Designing a minibinder for 23S rRNA (pseudouridine1915-N3)-methyltransferase

A leucine on a loop stands out in this mostly helical binding site, offering a nonpolar side chain for a binder to gather around. It belongs to the target, 23S rRNA (pseudouridine1915-N3)-methyltransferase from a Euryarchaeota archaeon, and the sequence shown may be one domain of that protein. The structures here are modeled rather than measured, so read every effect on binding as a prediction.

Target sequence: MLASSRIDVGRIVVHLDSKPKEKSIASIISDFEDRVRSRGISIHTHGNTKDSGEYESELSRLSGEIVILDPEGDLMSSEQFASWIKSTQLRGETTHFVVGPHEGFSREFKESANSSFSLSRLTMTHEMSAAVLLEQLYRASEINRGSRYHRV

Starting binder, 77 residues: DAIDRAFDLMESAPKNADSIEEMMEKISKGTGPAALLALKALQFAKGEGVENKEDALETARKFIKENPDELEEIFGS

Backbone model:
């Protein structure tokens, strides 16, 4: 194939440990997933992993950068997040945003991650966190395209 | 803005919904930040143990009014 990658824009994958329980949340996730797919952004649901160790083991096998969603992580403005996403994608590695299970990640897993990020100090379910993250990623992609998405 | 549109969604959603879950499903069809904001607020109401549709809407509106800065930061501009 003559179309081998010359400059690969790094992909972004959002990881969730189980399928959303709320139909409304699943619907929003599906709609944003469709919107962001052409932007190199996708979501991977790890099936119904009932053991947080199994989820962490699967995540530990991933190639690329691991970014944990953690309420105590760094908060960013939409512009800061967009800039960070742009730089991440230009590096060419896959960036994995990993949403914690409802019991949280182990300390060992948190320490192994490349960085941590917070969506909000407000409490969120893991599936709501995934939905919000996808919206934030869509917003970041629109900022990076020069779109005025915030105008409604 | 997103907060104003969320209030609009929560005003219109009850007319054809029999449960909190059905309201949330109808709101989810409005796939912007306002829909997410409204859903977040209704999830809060459910977490408080509210089962009545009208009481859930009141609780959700109160949640939004009590957390305007944080919600604006996530769902606003």
């Amino acid at each position: 194939m003559l179309a081998s990658s010359r400059i690969d824009v790094g992909r972004i994958v959002v990881h969730l440990d189980s399928k959303p329980k709320e139909k409304s949340i699943a619907s929003i996730i599906s709609d944003f997933e469709d919107r962001v797919r052409s932007r190199g952004i996708s979501i991977h649901t790890h099936g119904n992993t009932k053991d947080s160790g199994e989820y962490e083991s699967e995540l530990s096998r991933l190639s690329g950068e691991i970014v944990i969603l953690d309420p105590e992580g760094d908060l960013m403005s939409s512009e800061q997040f967009a800039s960070w996403i742009k730089s991440t994608q230009l590096r060419g590695e896959t960036t994995h945003f990993v949403v914690g299970p409802h019991e949280g990640f182990s300390r060992e897993f948190k320490e192994s991650a490349n960085s941590s990020f917070s969506l909000s100090r407000l409490t969120m379910t893991h599936e709501m966190s995934a939905a919000v993250l996808l919206e934030q990623l869509y917003r970041a992609s629109e900022i990076n395209r020069g779109s005025r998405y915030h105008r409604v | 803005d997103a907060i104003d549109r969320a209030f609009d969604l929560m005003e219109s959603a009850p007319k054809n919904a029999d449960s909190i879950e059905e309201m949330m499903e109808k709101i989810s069809k409005g796939t912007g930040p306002a829909a997410l904001l409204a859903l977040k607020a209704l999830q809060f109401a459910k977490g408080e143990g509210v089962e009545n549709k009208e009481d859930a809407l009141e609780t959700a509106r109160k949640f939004i009014k009590e957390n305007p800065d944080e919600l604006e930061e996530i769902f606003g501009s």

That leucine is target Leu122, which meets binder helix 5. Binder helices 2 and 3 lie against target Ser24 and Ile28, and helix 3 also reaches target Met124 and Met128. Each mutant makes one swap in the incumbent, the best design so far, and is compared with it.

1. Binder Arg5, in helix 1, has no steady contact with the target. What does R5K do? Prediction: The mutant ranks about the same, and the starting design remains the incumbent. Lys5 makes no lasting contact either, so exchanging one positive side chain for another probably leaves the interface undisturbed.

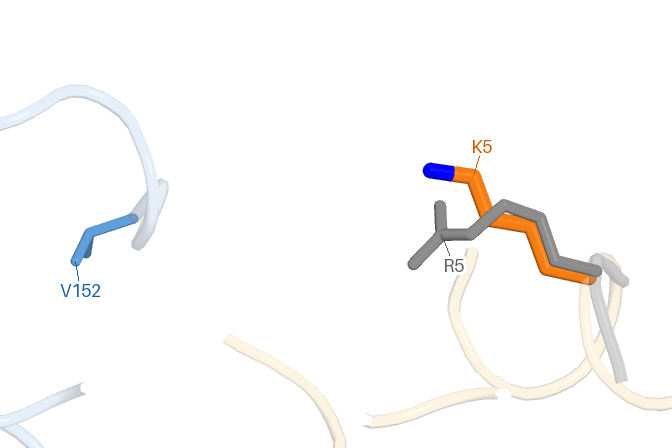
R5K near target Val152, with the old side chain in gray, the new one in orange and target residues in blue. These views use one predicted model apiece and draw its polar contacts as dashes; the text goes by what most predictions agree on, which may be fewer bonds.

2. Binder Ile74, in helix 5, rests against target Ser120 and hydrogen-bonds through its backbone to target Gln136. How does I74R fare? Prediction: Computed binding goes down sharply, and the swap is dropped. Arg74 keeps the backbone bond, lies against target Leu119 and Gln136, and adds hydrogen bonds to Gln136 and the backbone of target Met76 and Leu119. Contacts also appear elsewhere, so the penalty is hard to read from contacts alone. Drawing a charged group out of water may cost more here than the new bonds repay.

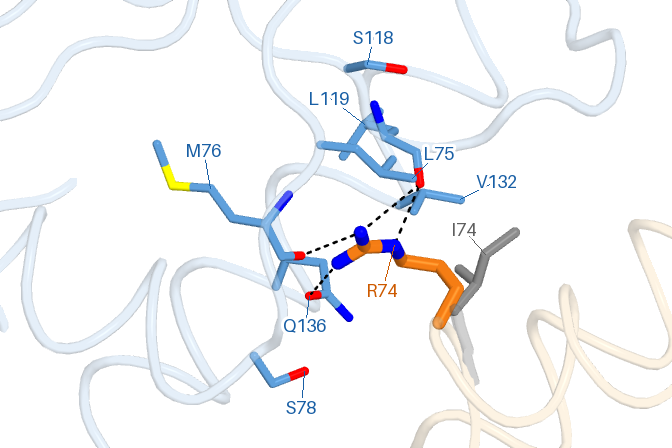
I74R with target Met76, Leu119 and Gln136.

3. In helix 3, binder Leu39 sits against target Ser24 and Ile28. What follows from L39M? Prediction: The mutant ranks far lower and is set aside. It has no reliable modeled pose, so its contacts cannot be described. Methionine is also nonpolar, which suggests that leucine's shorter, branched shape matters at this spot.

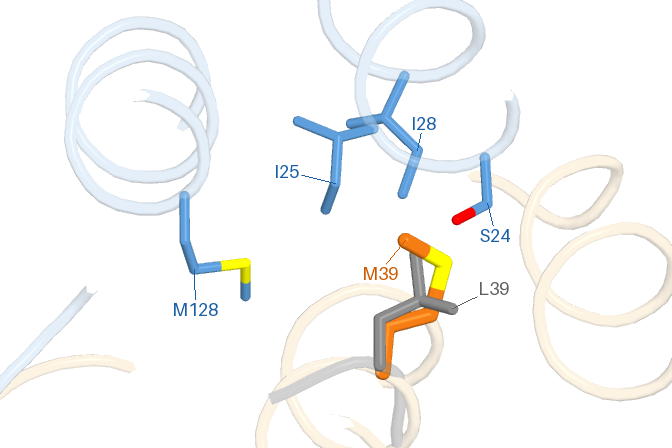
L39M with target Ser24, Ile25, Ile28 and Met128.

4. Binder Ser28, in helix 2, also touches target Ser24 and Ile28. What is the effect of S28A? Prediction: The predicted effect is positive, and this mutant becomes the incumbent. Ala28 touches only Ser24 in this model, so added contact does not explain the gain. Alanine favors a helix more than serine does, and shedding a hydroxyl may suit the nonpolar surroundings of target Ile28.

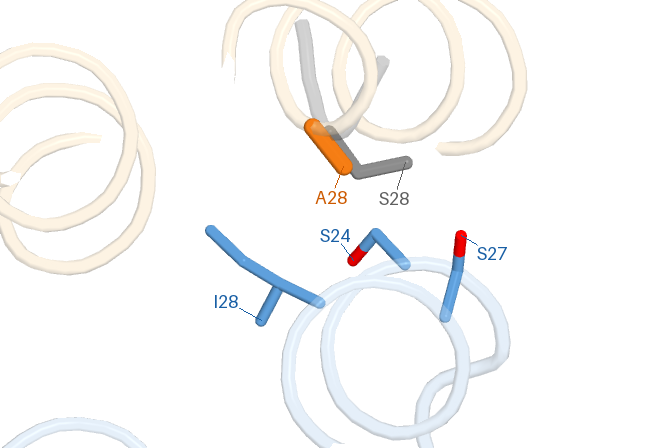
S28A beside target Ser24, Ser27 and Ile28.

5. The binder's last residue, Ser77, only grazes target Arg139, His150 and Arg151. Does S77Q change anything? Prediction: Computed binding holds level, and the incumbent stays. Gln77 brushes the same residues plus target Val152, while binder Glu21 comes near the similarly charged target Glu22. The chain end is probably too loosely engaged for a longer side chain to matter.

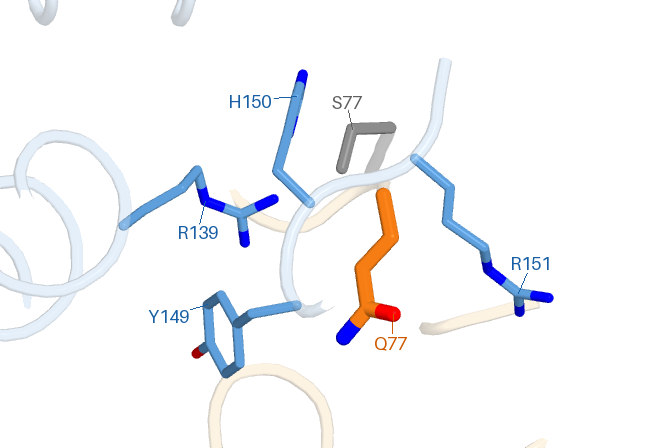
S77Q with target Arg139, Tyr149, His150 and Arg151.

6. Binder Ile74 still touches target Ser120 and bonds through its backbone to target Gln136. What happens with the aromatic swap I74Y? Prediction: This is expected to be a much weaker binder, and it is discarded. Tyr74 leans on target Val132 and Gln136 but gives up isoleucine's interactions. Binder Phe75 loses target Val132, and binder Gly76 loses its backbone bond to target Arg139. The bulky ring may displace the binder's tail.

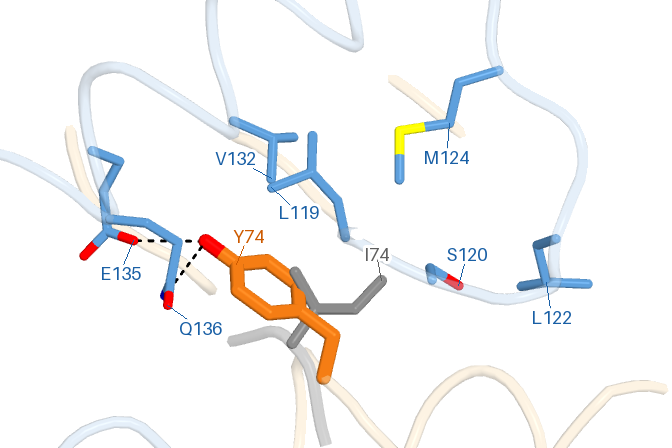
I74Y among target Ser120, Val132 and Gln136.

7. At the binder's other end, Asp1 makes glancing contact with target Val152. How does D1E compare? Prediction: The ranking is essentially unchanged, so Asp1 stays. Glu1 finds no steady partner, and binder Glu21 again lies near target Glu22. Lengthening an acidic side chain at a free terminus probably offers the target nothing new.

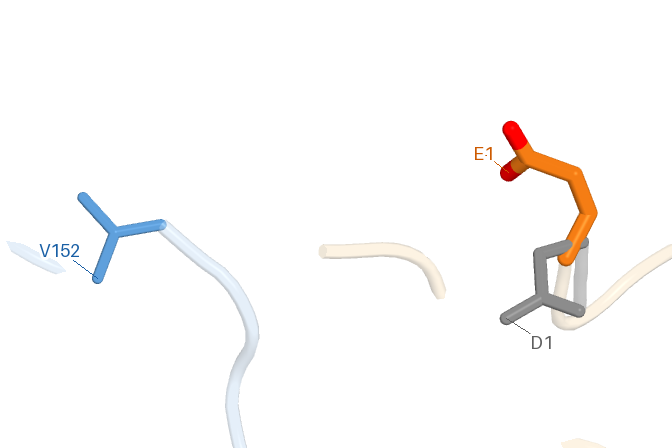
D1E near target Val152.

8. With Ala28 now in the binder, Ile74 meets target Ser120 and Gln136 as before. What does I74R do in this background? Prediction: The swap is expected to reduce affinity and is not kept. Arg74 again bonds to the backbone of target Met76 and Leu119 and lies along Leu119 and Gln136, while binder Leu36 gains target Val132. The cost of partly burying a charge may still outweigh these additions.

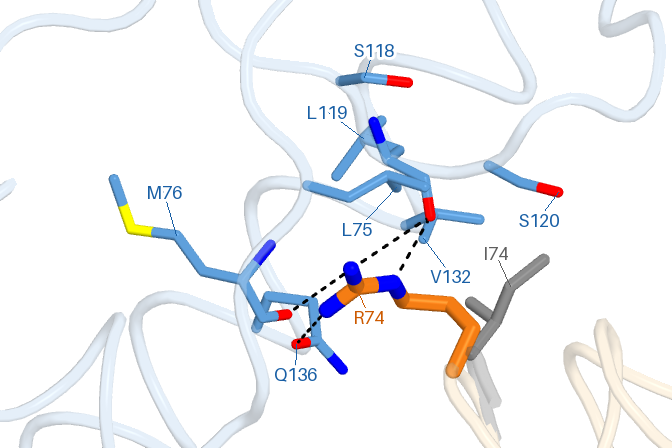
I74R with target Met76, Leu119, Ser120 and Gln136.

9. Binder Leu36, in helix 3, nestles among target Ile28, Ala131 and Glu135. What comes of L36W? Prediction: Computed binding goes down steeply, and leucine is retained. The mutant cannot be placed on the target with confidence. Leu36 bridges separate helical stretches of the target, and the space between them is plausibly too small for tryptophan.

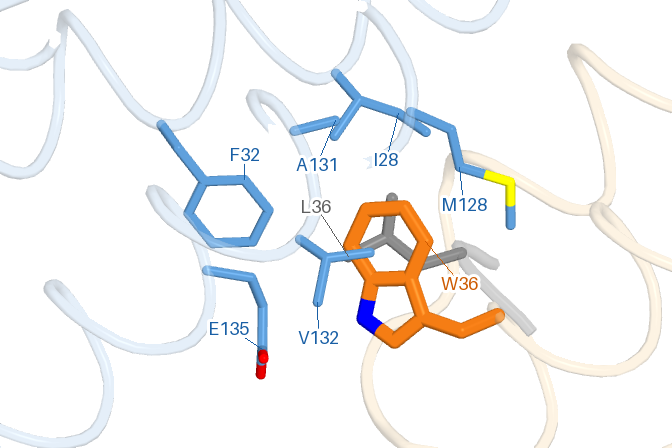
L36W with target Ile28, Phe32, Ala131 and Glu135.

10. L36H puts a smaller, polar ring in place of the same binder leucine, which contacts target Ile28, Ala131 and Glu135. Where does this mutant rank? Prediction: It ranks far lower, leaving the incumbent in place. Again the binding arrangement is uncertain. Taken with tryptophan, histidine suggests that this largely nonpolar patch prefers an aliphatic side chain to a flat, rigid ring.

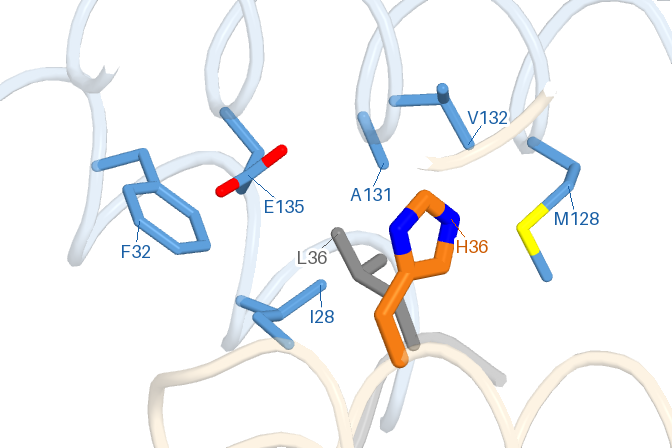
L36H laid onto the earlier design's pose, with target Ile28, Phe32, Ala131 and Glu135.

11. Binder Phe75, in helix 5, contacts target Val132 and makes a backbone hydrogen bond to target Arg139. What does F75W bring? Prediction: The predicted effect is neutral, and Phe75 stays. Trp75 keeps Val132 and hydrogen-bonds to target Glu135, but the backbone bonds from binder positions 75 and 76 to Arg139 disappear. Gain and loss may roughly cancel.

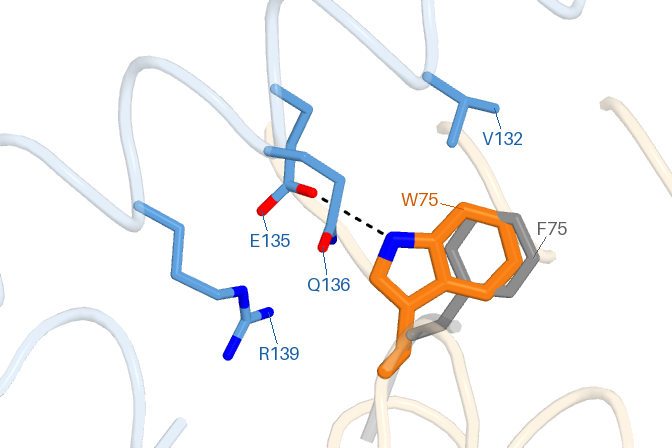
F75W with target Val132, Glu135, Gln136 and Arg139.

12. Binder Glu70, also in helix 5, lies against target Leu122. How does E70G turn out? Prediction: The predicted effect is negative, so the swap is rejected. Gly70 gives up Leu122 and makes a backbone bond to target Ser120. Binder Glu73 gains hydrogen bonds to that target loop, but binder Phe75 loses target Val132 and Arg139, and binder Thr31 loses target Asp31. Glycine removes a packing surface and may loosen the helix enough to shift the interface.

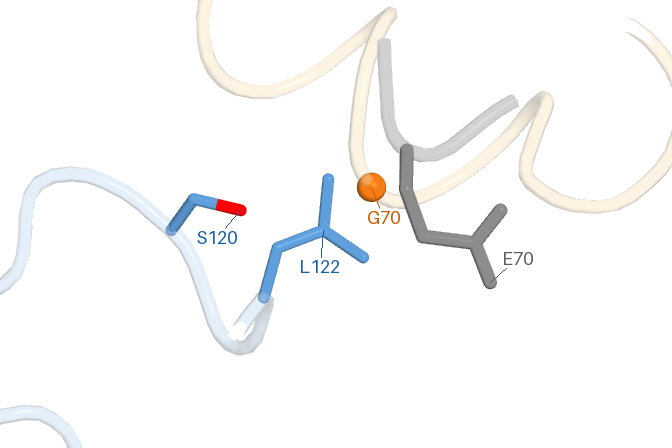
E70G beside target Ser120 and Leu122.

13. Binder Lys40, in helix 3, runs along target Met124 and Met128 and hydrogen-bonds to the backbone of target Thr123. What is the result of K40L? Prediction: The swap is expected to enhance affinity, and the mutant takes over as incumbent. Leu40 keeps the methionine contacts without the hydrogen bond. Elsewhere, binder Gln43 gains packing against target Thr125, binder Phe75 loses target Val132, and binder Glu21 nears target Glu22. Leucine probably suits the methionines because it covers them without bringing a charge into the interface.

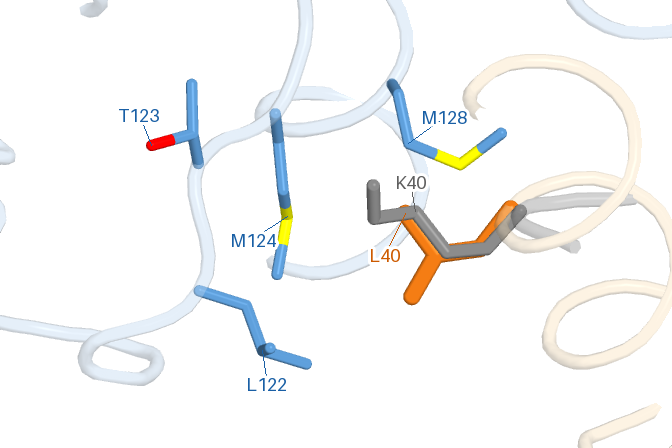
K40L with target Thr123, Met124 and Met128.

14. The incumbent now carries Ala28 and Leu40, and its Ile74 still engages target Ser120 and Gln136. How does I74R behave here? Prediction: It ranks about level, and isoleucine stays. Arg74 again bonds to the backbone of target Met76 and Leu119, while its own backbone bonds to target Gln136 and Arg139. Binder Glu70 gains target Ser120 and Arg121, and binder Glu25 loses target Ser24. The added interactions may offset arginine's cost in this background, though the contacts do not settle why.

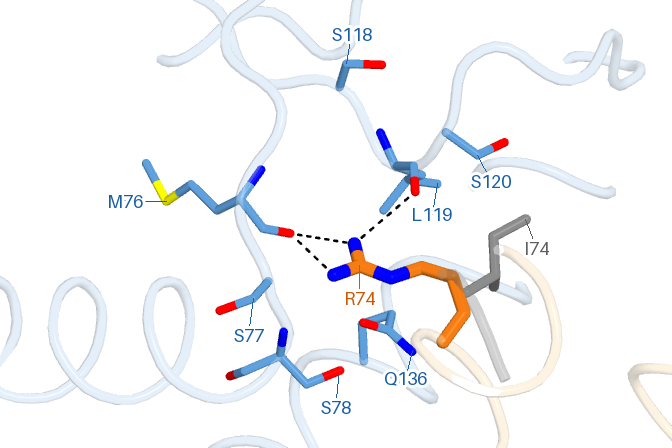
I74R with target Met76, Ser77, Leu119 and Gln136.

15. Binder Gln43, in helix 3, hydrogen-bonds to target Thr125 and touches both it and target Met128. What does Q43E do? Prediction: Computed binding is little changed, and the swap is not adopted. Glu43 preserves those contacts but sits near the negative charge of target Glu127. Its similar shape probably maintains the fit, with any repulsion too mild to show.

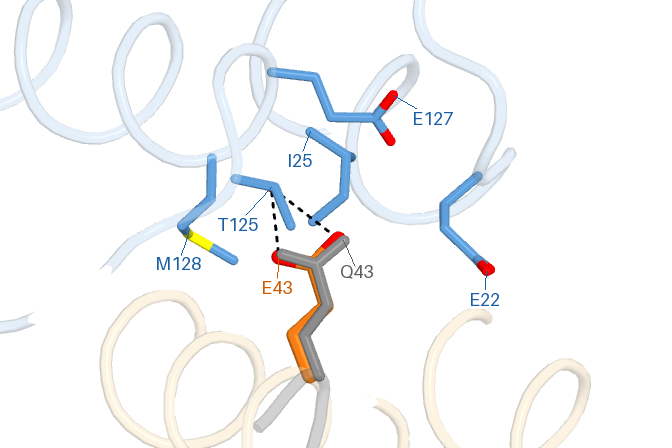
Q43E with target Thr125, Glu127 and Met128.

16. In the incumbent, Pro33 of helix 3 only skims target Glu135 and Arg139. Does P33A matter? Prediction: Affinity is expected to stay about the same, so proline remains. Ala33 lightly brushes those residues along with target Phe32 and Tyr149, and binder Thr31 slips off target Asp31. The proline ring seems to contribute little at this edge.

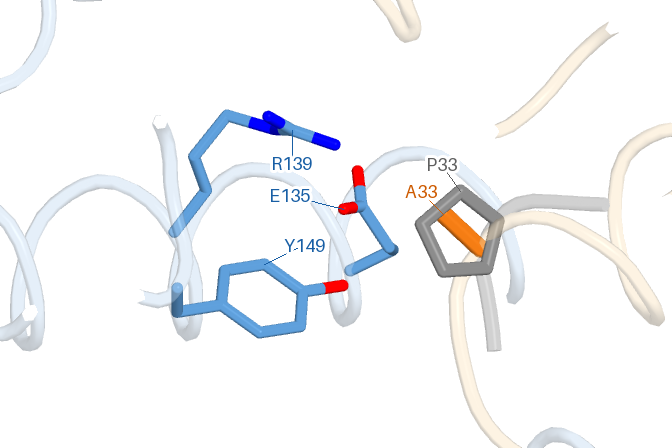
P33A near target Glu135, Arg139 and Tyr149.

17. Binder Glu21, in helix 2, sits close to another negative residue, target Glu22. What follows from reversing its charge with E21K? Prediction: The mutant ranks alongside the incumbent and does not replace it. Lys21 removes the like-charge pairing but hardly reaches Glu22 and forms no salt bridge. Binder Glu25 and Leu36 lose target Ser24 and Ile28, respectively. Water may screen the original repulsion, leaving little to gain.

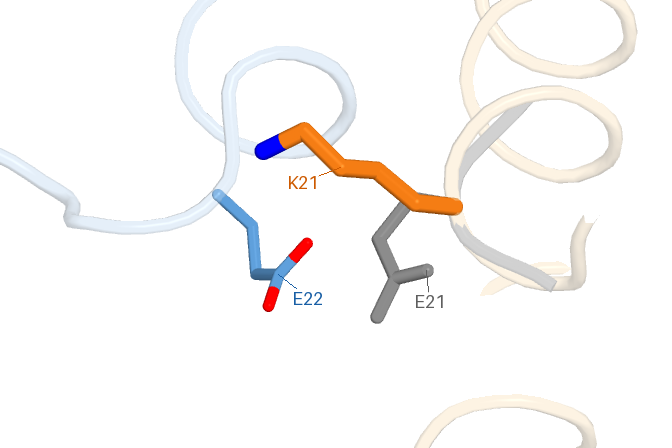
E21K beside target Glu22.

18. Binder Ile74 retains its contact with target Ser120 and its backbone bond to target Gln136. How does I74F, a ring without tyrosine's hydroxyl, compare? Prediction: The mutant is expected to be a weaker binder and is dropped. Phe74 touches target Leu119, Ser120 and Gln136, but its backbone bond moves to target Arg139. Both aromatic swaps lose the Gln136 bond, hinting that a ring changes how helix 5 sits.

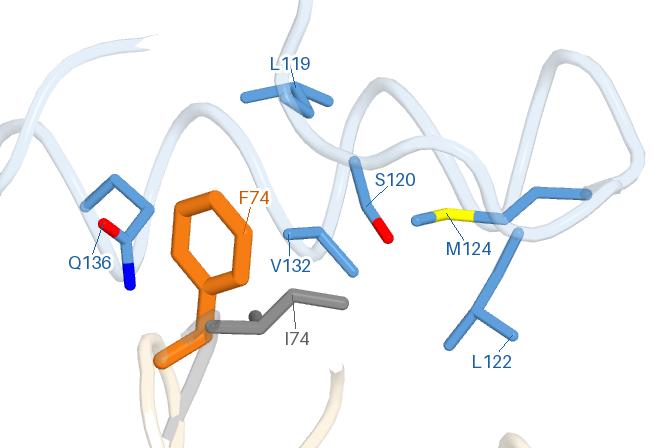
I74F among target Leu119, Ser120 and Gln136.

19. Binder Glu25, in helix 2, rests on target Lys23 and Ser24. What is the effect of E25L? Prediction: Computed binding scarcely moves, and the incumbent stands. Leu25 touches the same residues, suggesting that this position supplies general packing for which a negative charge is unnecessary.

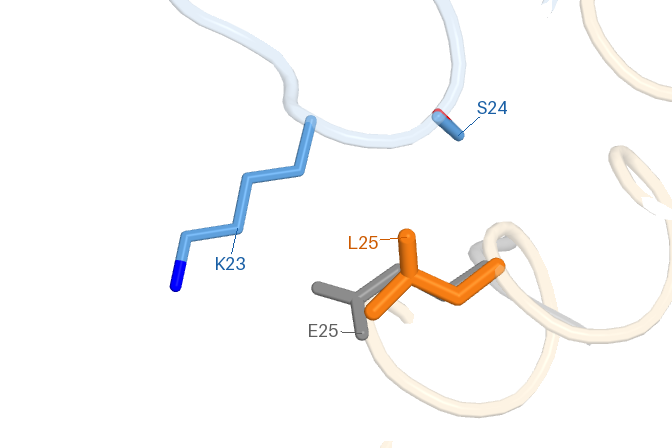
E25L with target Lys23 and Ser24.

The best design overall carries S28A and K40L. It ranks higher than the starting binder, and its interface is predicted with confidence.

Final binder: DAIDRAFDLMESAPKNADSIEEMMEKIAKGTGPAALLALLALQFAKGEGVENKEDALETARKFIKENPDELEEIFGS

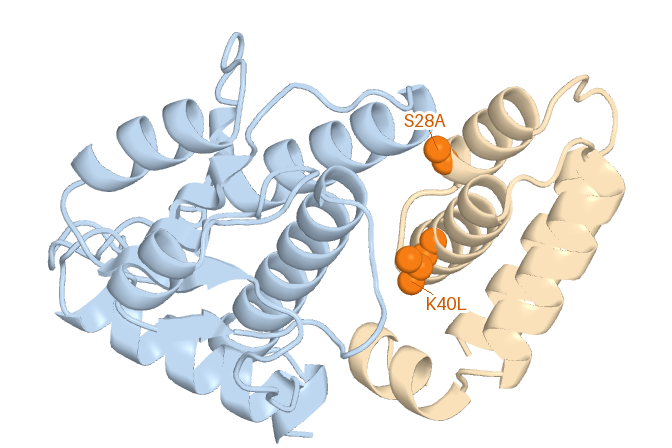
The final complex, with the target in pale blue, the binder in pale orange and the side chains from S28A and K40L as orange spheres.

For this target, the predictions favor an aliphatic face on binder helix 3. Leu36 lies against target Ile28, Ala131, Val132 and Glu135, Leu39 against target Ser24 and Ile28, and Leu40 against target Met124 and Met128. Alanine is preferred to serine at binder position 28. In helix 5, they favor keeping Glu70 against target Leu122 and Ile74 beside target Ser120, with its backbone bonded to target Gln136.

Polar contacts border this core. Binder position 43 accepts glutamine or glutamate against target Thr125, while binder Thr31 and Lys46 pair with target Arg35 and Glu22, though no swap tests those pairings. The swaps tried at the binder's ends and at positions 5, 21, 25, 33 and 75 make little predicted difference. The predictions argue against rings at binder positions 36 and 74, methionine at 39 and glycine at 70. Arginine at 74 is at best neutral in computed binding, despite its extra hydrogen bonds.